# An antibody interface on a VRR-NUC domain, side chain by side chain

The surface this antibody covers has a varied chemistry: a small hydrophobic patch, a pair of basic side chains on neighbouring stretches of the fold, and a helix lined with acidic residues. It belongs to a VRR-NUC domain-containing protein from unclassified Spirochaetota.

The target sequence: MTPEGKVKKRVKDLLSEYGADMYSHWPVINGMGAPSLDMIGCFKGRFIAVETKAGTKTFTERQKITAERIMSAGGKVILVNDVSGFDDLKEWLESVNSQGNEKHSPPSKESK

The starting antibody Fv: VH: QVQLLESGAVLARPGTSVKISCKASGFTLSSYSMHWVKQRPGQGLEWIGGNIRMFDKIMYDPKFQGRVTITADTSTSTVFMELSSLRSEDTAVYYCARERHSSLYYWGQGTLVTVSS VL: DIQMTQSPSSLSASVGDRVTITCKASQDIYGELSWYQQKPEKAPKSLIYYASSLADGVPSRFSGSGSGTDYTLTISSLQPEDFATYYCLQNLAYPLTFGGGTKVEIK

Computed backbone of the complex, before any changes:
């Protein structure tokens, strides 16, 4: 397993703990699809994207542009590598999960 | 334990520059976003800018761009903020902070910069 | 830029009172909001992150709630040590922006 593959497995294992509440997709970049990070998904109505890197690596220049576009659209973006980011992801998931008890119906009345 | 220790108070004249420091301990500096916040006497908090980890980029509030320079020295685990062409409205306390949970979670004690005419 | 409108700008309350402070964002910020307490001549202290999660060491009388554009900090039973100014901060978009602050005075 590659060093980045170990980080990916750690993230996949964490996301799997949330069952059907966490829709995740790990795009395969073989074609003409839109730019993406390693994982895109939806957790309790919030778009999330996760990039995984080995060591201390961060976004490539292309990934920075993608991340900024996702954030501007209201998505959550988290970078996970070997030294940081995993706890941010874990704590964000825990926080959003605990908030879910307050949202028993899909919000349909977002006025703006 | 995460600690942020800022440099001492500065008394400066208008038109000069000041460089203040924030020494980090208990974490690897390059692995976390570090921010600077301004507070004028009796006023609220204003974000100046930060070294954003996931973008590997220093970002500034446009209000401060051009006069503020944020730098870091990973070998000494220290971040710096330099403010040039000082004016009286630059009299303020300047805080450094480390991000966690998309919040400014750990704070330095603040550095008072006084610009006297 | 996302504007954060915090209200009230100040309030006075008695020990034991329930106090609420609000922040309204100029657009949906999806719970990317934090609350801070600042006592005179001290650095701000983190209270709440992700709109509702308590920071380490914060007493359970503090709570945060809200979604979309409207967020609330509540102190369920005000204590003398809660005399401070409170700020919200959004971290959805750069630049990061604070609310104007709420000064809480104990009668």
């Amino acid at each position: 397993m590659t060093p980045e593959g170990k980080v990916k497995k750690r993230v996949k294992d964490l996301l799997s703990e949330y069952g059907a509440d966490m829709y995740s997709h790990w795009p395969v970049i073989n074609g003409m699809g839109a730019p993406s990070l390693d994982m895109i998904g939806c957790f309790k109505g919030r778009f999330i994207a996760v990039e995984t890197k080995a060591g201390t690596k961060t976004f490539t220049e292309r990934q920075k542009i993608t991340a900024e576009r996702i954030m501007s659209a209201g998505g959550k973006v988290i970078l996970v590598n070997d030294v940081s980011g995993f706890d941010d992801l874990k704590e964000w998931l825990e926080s959003v999960n605990s908030q879910g008890n307050e949202k028993h119906s899909p919000p349909s009345k977002e006025s703006k | 334990q995460v600690q942020l220790l800022e440099s001492g108070a500065v008394l400066a004249r208008p038109g000069t520059s000041v460089k203040i420091s924030c020494k980090a301990s208990g974490f690897t500096l390059s692995s976390y976003s570090m921010h600077w916040v301004k507070q004028r006497p009796g006023q609220g908090l204003e974000w100046i800018g930060g070294n954003i980890r996931m973008f590997d980029k220093i970002m500034y509030d446009p209000k401060f761009q051009g006069r503020v320079t944020i730098t870091a020295d990973t070998s000494t685990s220290t971040v710096f903020m330099e403010l040039s062409s000082l004016r009286s409205e630059d009299t303020a306390v300047y805080y450094c902070a480390r991000e966690r949970h998309s919040s400014l979670y750990y704070w330095g004690q603040g550095t008072l910069v006084t610009v006297s005419s | 830029d996302i504007q954060m409108t915090q209200s009230p700008s100040s309030l006075s309350a008695s020990v034991g009172d329930r106090v609420t402070i609000t922040c309204k964002a100029s657009q949906d910020i999806y719970g990317e909001l934090s609350w801070y307490q600042q006592k005179p001549e001290k650095a701000p202290k983190s209270l709440i992150y992700y709109a509702s999660s308590l920071a380490d060491g914060v007493p359970s009388r503090f709570s945060g709630s809200g979604s979309g554009t409207d967020y609330t900090l509540t102190i369920s039973s005000l204590q003398p040590e809660d005399f401070a100014t409170y700020y919200c901060l959004q971290n959805l978009a750069y630049p990061l922006t604070f609310g104007g602050g709420t000064k809480v005075e104990i009668k």

Residues are numbered sequentially along each chain, without an antibody numbering scheme. All structures here are computed, and the effect of each change is inferred from the predicted interface rather than measured.

At the start, heavy-chain CDR2 lies on the target's hydrophobic Phe59 and Met71, while heavy-chain CDR3 reaches Glu91 on its acidic helix. Light-chain CDR1 meets the basic pair, target Arg46 and Lys76, and light-chain CDR2 sits near target Trp92 and Ser95. Each round alters the best design so far and is compared with it.

## The light-chain loops and the hydrophobic patch

What does light-chain Tyr30Trp + Ser53Arg do? The pair is expected to enhance affinity, and both changes are kept. Trp30 still rests on target Arg46, though without tyrosine's backbone hydrogen bond or its contact with target Gly74. Where Ser53 hydrogen-bonded to target Ser95, Arg53 lies against it and forms a salt bridge with target Glu91. Heavy-chain Arg100 and His101 shift toward target Asp87 and Asp88. A positive charge plausibly suits this acidic helix, but either change could be responsible.

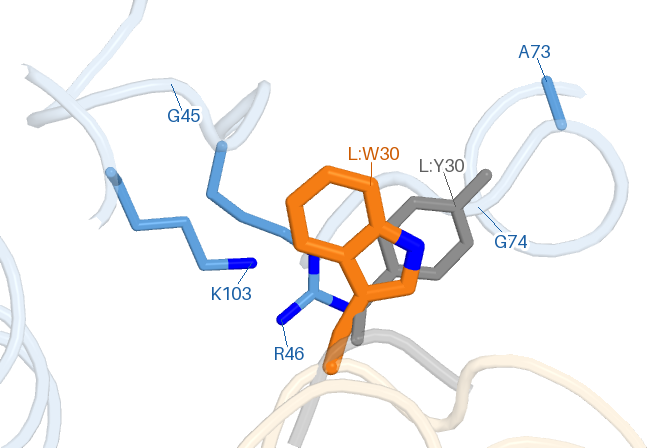
Light-chain Tyr30Trp, with the old side chain in gray, the new one in orange, and target residues including Gly45, Arg46 and Gly74 in blue. Here and below, any dashes link polar atoms that lie close in one sampled model; some don't hold up in repeat predictions, and the text doesn't count them.

How does light-chain Tyr50Phe fare? Predicted affinity is about the same, so Tyr50 stays. Phenylalanine gives up the hydrogen bonds to target Lys76 and Asp88, but its ring remains against target Glu91, Trp92 and Ser95. The hydroxyl seems to add little, perhaps because its partners can bond to water instead.

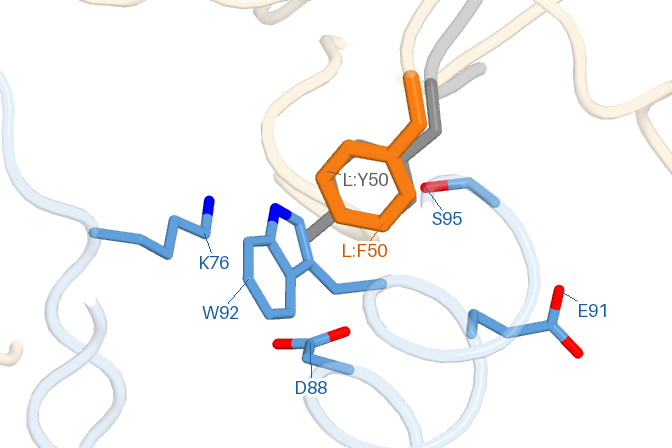
Light-chain Tyr50Phe beside target Lys76, Asp88, Glu91, Trp92 and Ser95.

What about heavy-chain Met54Ile? This change is expected to help, and it joins the best design so far. Isoleucine preserves methionine's contacts with target Phe59, Met71 and Val77, and also reaches Ala67. A branched, less flexible side chain may settle into this hydrophobic patch at a smaller cost in lost motion.

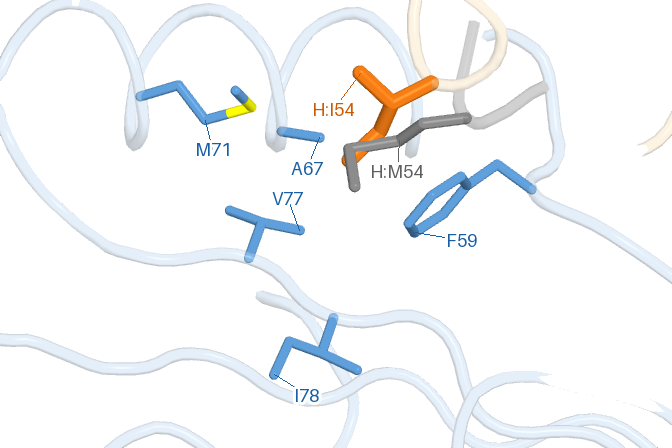
Heavy-chain Met54Ile with target Phe59, Ala67, Met71 and Val77.

## In and around light-chain CDR1 and CDR2

What follows from light-chain Trp30Asp + Tyr50Met? It is expected to reduce affinity sharply. Trp30 had covered target Gly45 and Arg46, and Tyr50 had linked target Lys76 with the acidic helix. The antibody now adopts a different pose, with Asp30 grazing target Thr60 and Met50 against target Glu61. One or both rings probably help set its orientation.

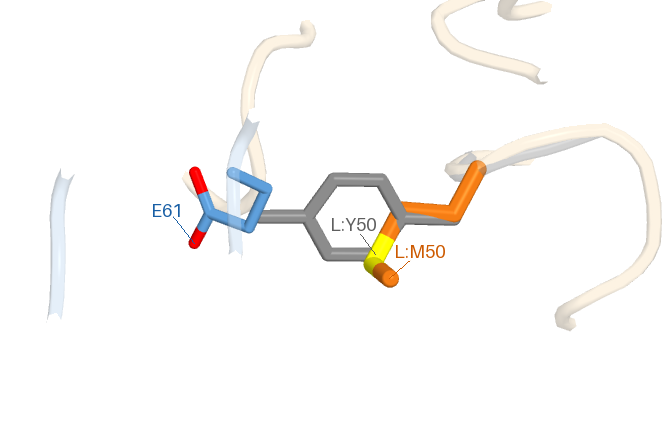
Light-chain Tyr50Met near target Glu61, with the old binder laid onto the new pose.

How does the interface respond to light-chain Arg53Asp? The change is expected to hurt badly. Arg53 forms salt bridges with target Glu91 and Glu94 in the best design so far, whereas the variant cannot be placed reliably. Repulsion between aspartate and those glutamates is a likely reason.

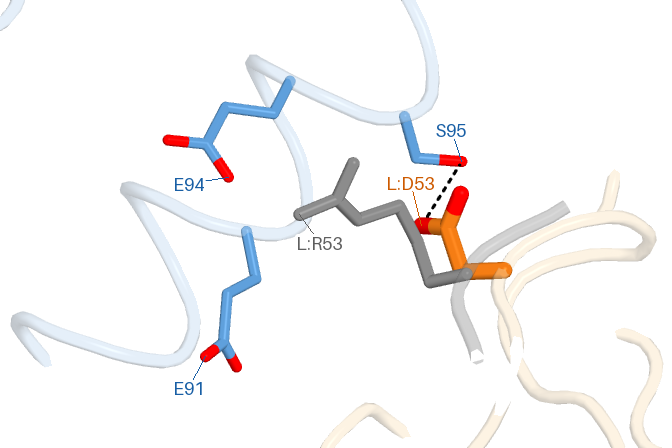
Light-chain Arg53Asp with target Glu91, Glu94 and Ser95.

What is the effect of light-chain Gly31Ala? It is expected to reduce affinity, so glycine stays. Both residues only brush target Gln99, and heavy-chain Tyr32 even gains contacts with target Val83 and Ser84. The contacts do not explain this result.

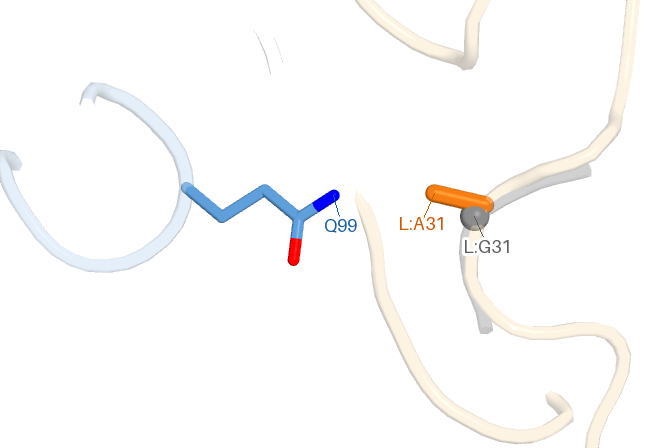
Light-chain Gly31Ala near target Gln99.

Where does heavy-chain Lys57Tyr + light-chain Tyr50Val lead? A large drop in affinity is expected, and no dependable pose emerges. Tyr57 lacks the charge that paired Lys57 with target Glu68, while Val50 lacks the ring that lay across target Glu91, Trp92 and Ser95. Either loss could contribute.

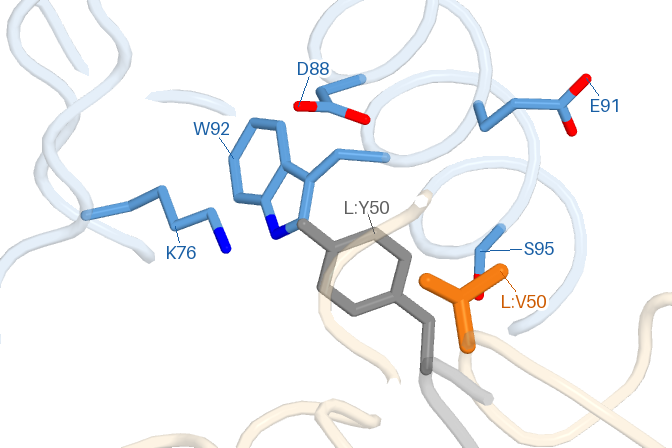
Light-chain Tyr50Val with target Lys76, Asp88, Glu91, Trp92 and Ser95.

And heavy-chain Met34Val + light-chain Arg53Asn? Together they are expected to hurt a great deal. Asn53 hydrogen-bonds to the backbone of target Glu91 but cannot replace arginine's salt bridges. Neither Met34 nor Val34 touches the target consistently. The missing charge is the visible suspect, although an effect of valine within the heavy chain cannot be excluded.

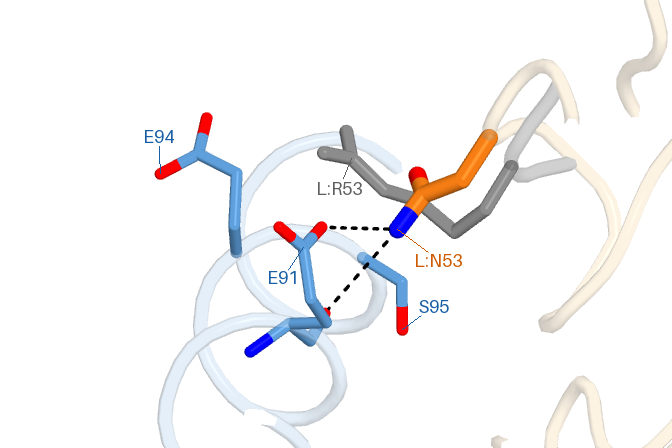
Light-chain Arg53Asn beside target Glu91, Glu94 and Ser95.

## Across the heavy-chain and light-chain loops

What happens with heavy-chain His101Lys + light-chain Trp30Gly? This pair is expected to reduce affinity greatly. His101 had hydrogen-bonded to target Asp88 and leaned on Glu91, and Trp30 had covered target Gly45 and Arg46. Glycine has no side chain to offer that surface, but the variant's placement is too uncertain to trace new contacts or divide the blame.

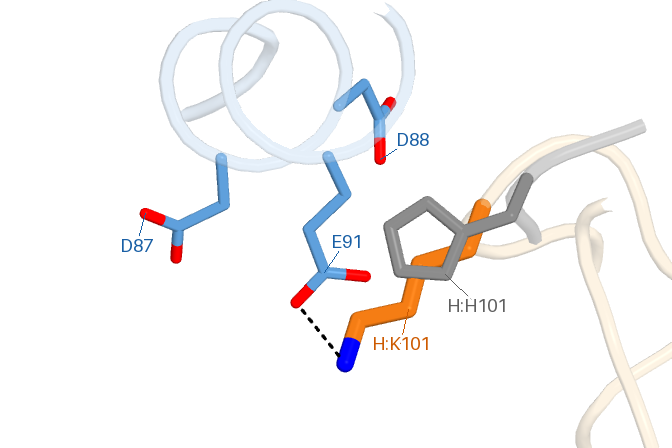
Heavy-chain His101Lys with target Asp87, Asp88 and Glu91.

How does heavy-chain Phe55Arg + light-chain Ala51Thr compare? It is expected to hurt. Phe55 lay against target Glu68 and Met71; Arg55 keeps the methionine contact and forms a salt bridge with the glutamate. Thr51, like alanine, scarcely reaches target Gln99. Meanwhile, heavy-chain Ile54 loses target Ala67 and light-chain Trp30 loses target Gly45. The new charge pair may not repay the lost packing.

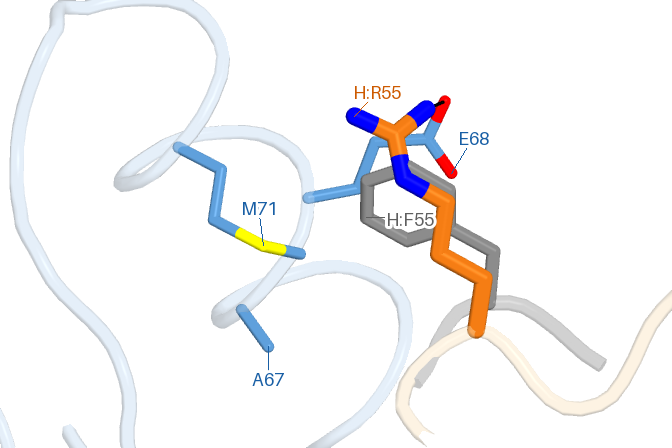
Heavy-chain Phe55Arg beside target Ala67, Glu68 and Met71.

What comes of light-chain Trp30Asp + Ser52Asn? The combination is expected to reduce affinity steeply. Asp30 trades tryptophan's packing for a salt bridge and a backbone hydrogen bond with target Arg46. Asn52 hydrogen-bonds to target Ser95 and Ser98, which serine hardly reached. However, light-chain Glu32 loses its own salt bridge to Arg46, light-chain Tyr50 its hydrogen bond to target Lys76, and heavy-chain Lys57 its pairing with target Glu68. The new interactions may come at the expense of existing ones.

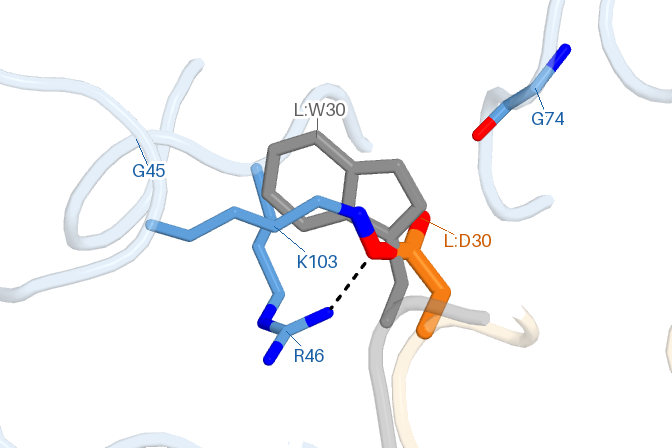
Light-chain Trp30Asp with target Gly45, Arg46 and Gly74.

What does heavy-chain Phe55Leu + light-chain Ser52Asn bring? It is expected to enhance affinity, and both changes carry forward. Leu55 retains target Glu68 and Met71 and picks up Ala67, which heavy-chain Ile54 gives up. Asn52 again reaches further than serine, bonding to the backbone of target Ser95 and to Ser98. Neither change can take sole credit, but Asn52's presence here suggests that Asp30 was the main liability in the previous round.

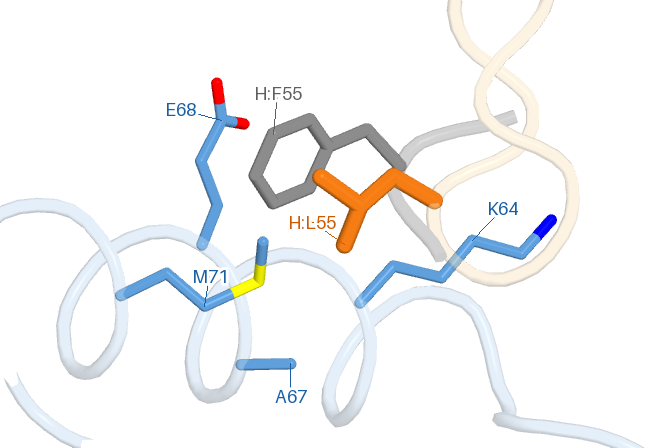
Heavy-chain Phe55Leu with target Lys64, Ala67, Glu68 and Met71.

## Along the target's helices

How does heavy-chain His101Arg + light-chain Arg53His turn out? It is expected to hurt severely. Arg101 gains a salt bridge with target Glu91 but drops histidine's hydrogen bond to target Asp88. His53 still lies along the helix, without arginine's salt bridge to Glu91. Supplying the charge from another loop does not appear to be an equal trade.

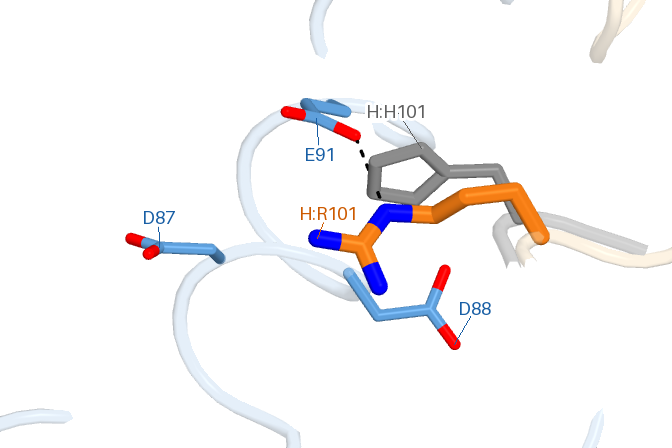
Heavy-chain His101Arg beside target Asp87, Asp88 and Glu91.

What about light-chain Arg53Glu? This change is expected to reduce affinity by a wide margin. Arginine paired with target Glu91 and rested on Glu94 and Ser95, while the glutamate variant finds no convincing pose. As with aspartate, a negative charge facing an acidic helix is the probable cause.

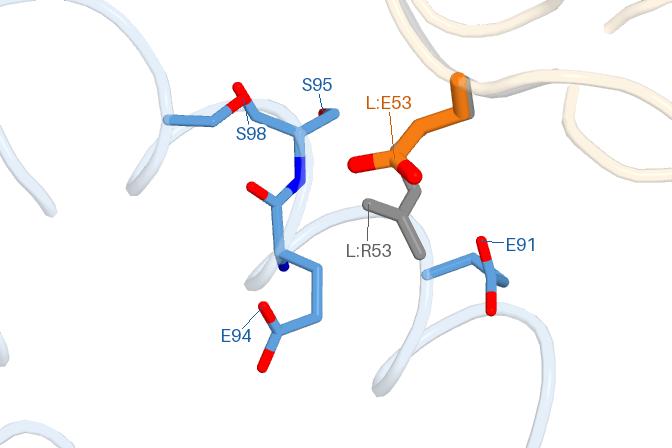
Light-chain Arg53Glu laid onto the earlier design's pose, with target Glu91, Glu94, Ser95 and Ser98.

What does heavy-chain Ile52Phe do? It is expected to hurt. Isoleucine makes no lasting contact with the target, whereas phenylalanine reaches target Met71. That added contact does not account for the outcome; possibly the larger ring disturbs the shape of its own loop.

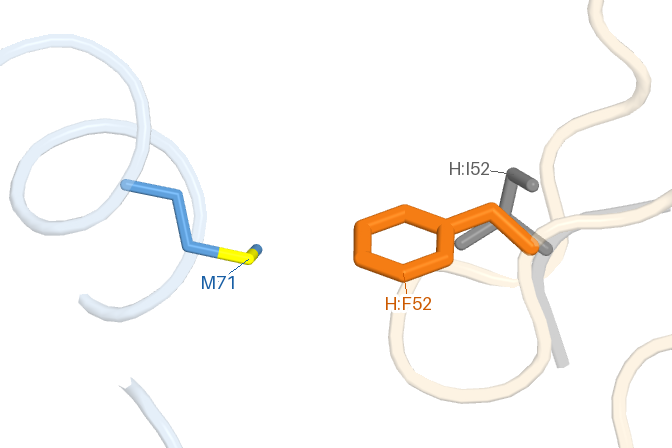
Heavy-chain Ile52Phe near target Met71.

Where does heavy-chain His101Lys + light-chain Tyr50Gln leave the design? A large reduction in affinity is expected. Lys101 exchanges histidine's hold on target Asp88 for a salt bridge with Glu91. Gln50 engages only target Ser95, abandoning tyrosine's broad contact with Lys76, Asp88, Glu91 and Trp92. A flexible amide seems a poor substitute for the ring.

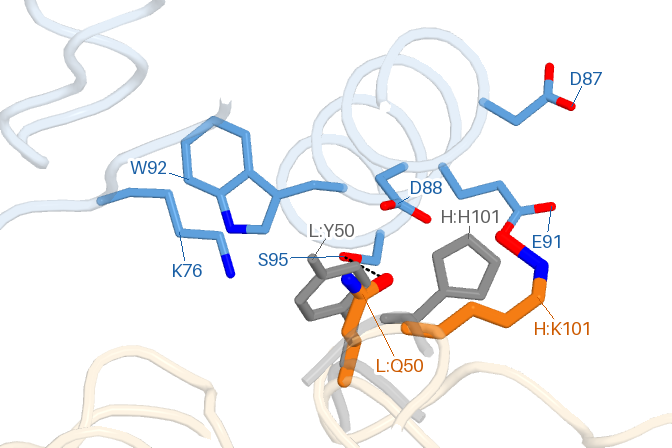
Light-chain Tyr50Gln and heavy-chain His101Lys with target Lys76, Asp88, Glu91, Trp92 and Ser95.

And heavy-chain His101Lys by itself? It is expected to hurt, though less than the previous pair, which suggests that Gln50 added to that loss. Lys101 again leaves target Asp88 and pairs with Glu91, while light-chain Arg53 loses its salt bridge to that same glutamate. The positive side chains may be competing for a partner.

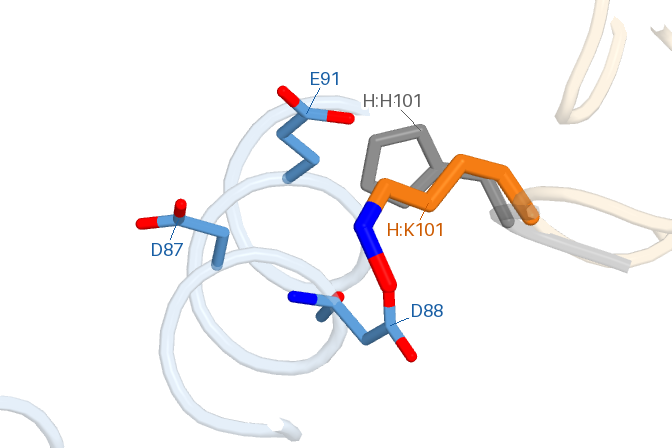
Heavy-chain His101Lys beside target Asp87, Asp88 and Glu91.

How does heavy-chain Lys57Ile + light-chain Tyr50Phe fare? The pair is expected to reduce affinity and is not kept. Ile57 has no stable contact to replace lysine's salt bridge with target Glu68. Phe50 again keeps the ring on the helix while losing target Lys76 and Asp88. Since Tyr50Phe alone was about neutral in an earlier design, losing Lys57 is the likelier cause.

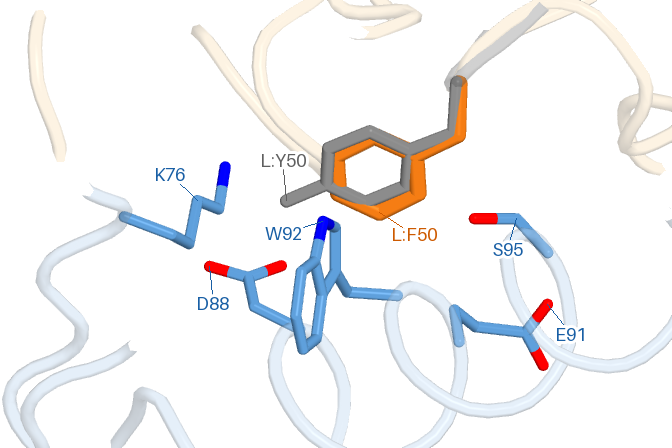
Light-chain Tyr50Phe with target Lys76, Asp88, Glu91, Trp92 and Ser95.

## The whole interface

The best design overall carries heavy-chain Met54Ile + Phe55Leu and light-chain Tyr30Trp + Ser52Asn + Ser53Arg. Together these changes are expected to enhance affinity greatly over the start, and the interface is predicted with confidence.

Its sequence: VH: QVQLLESGAVLARPGTSVKISCKASGFTLSSYSMHWVKQRPGQGLEWIGGNIRILDKIMYDPKFQGRVTITADTSTSTVFMELSSLRSEDTAVYYCARERHSSLYYWGQGTLVTVSS VL: DIQMTQSPSSLSASVGDRVTITCKASQDIWGELSWYQQKPEKAPKSLIYYANRLADGVPSRFSGSGSGTDYTLTISSLQPEDFATYYCLQNLAYPLTFGGGTKVEIK

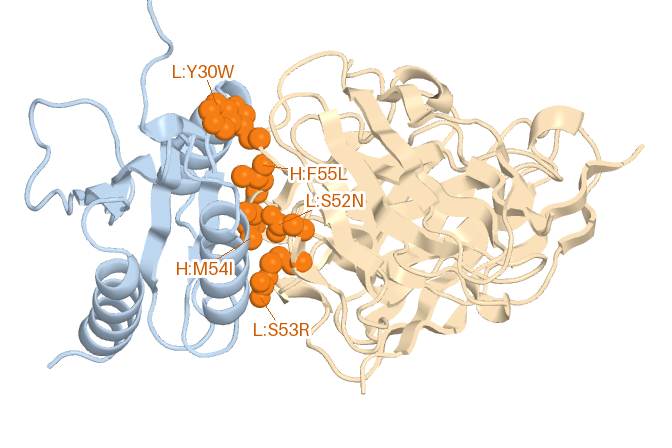
The whole final complex, with the target in pale blue, the binder in pale orange, and side chains that differ from the start as orange spheres.

## What this target wants from a binder

Along the acidic helix, the predictions favor arginine at light-chain 53, facing target Glu91 and Glu94, and an aromatic ring at light-chain 50, with or without a hydroxyl. Histidine at heavy-chain 101 bonds to target Asp88 and fares better than lysine. Light-chain Asn52 adds hydrogen bonds near target Ser95 and Ser98, though its benefit is never isolated.

On the hydrophobic patch, they favor branched aliphatic side chains: isoleucine at heavy-chain 54 and, less certainly, leucine at 55. Nearby, heavy-chain Lys57 appears worth keeping for target Glu68. At the basic pair, the favored design lays light-chain Trp30 over target Gly45 and Arg46, while light-chain Glu32, never varied, pairs with target Arg46 and Lys76.

The predictions argue most clearly against an acidic residue at light-chain 53. They also disfavor extra bulk at light-chain 31 or heavy-chain 52, and every tested combination that removes the ring at light-chain 30 or 50. A new salt bridge is no guarantee of a predicted gain on this surface, especially when existing packing or charge pairs are lost along the way.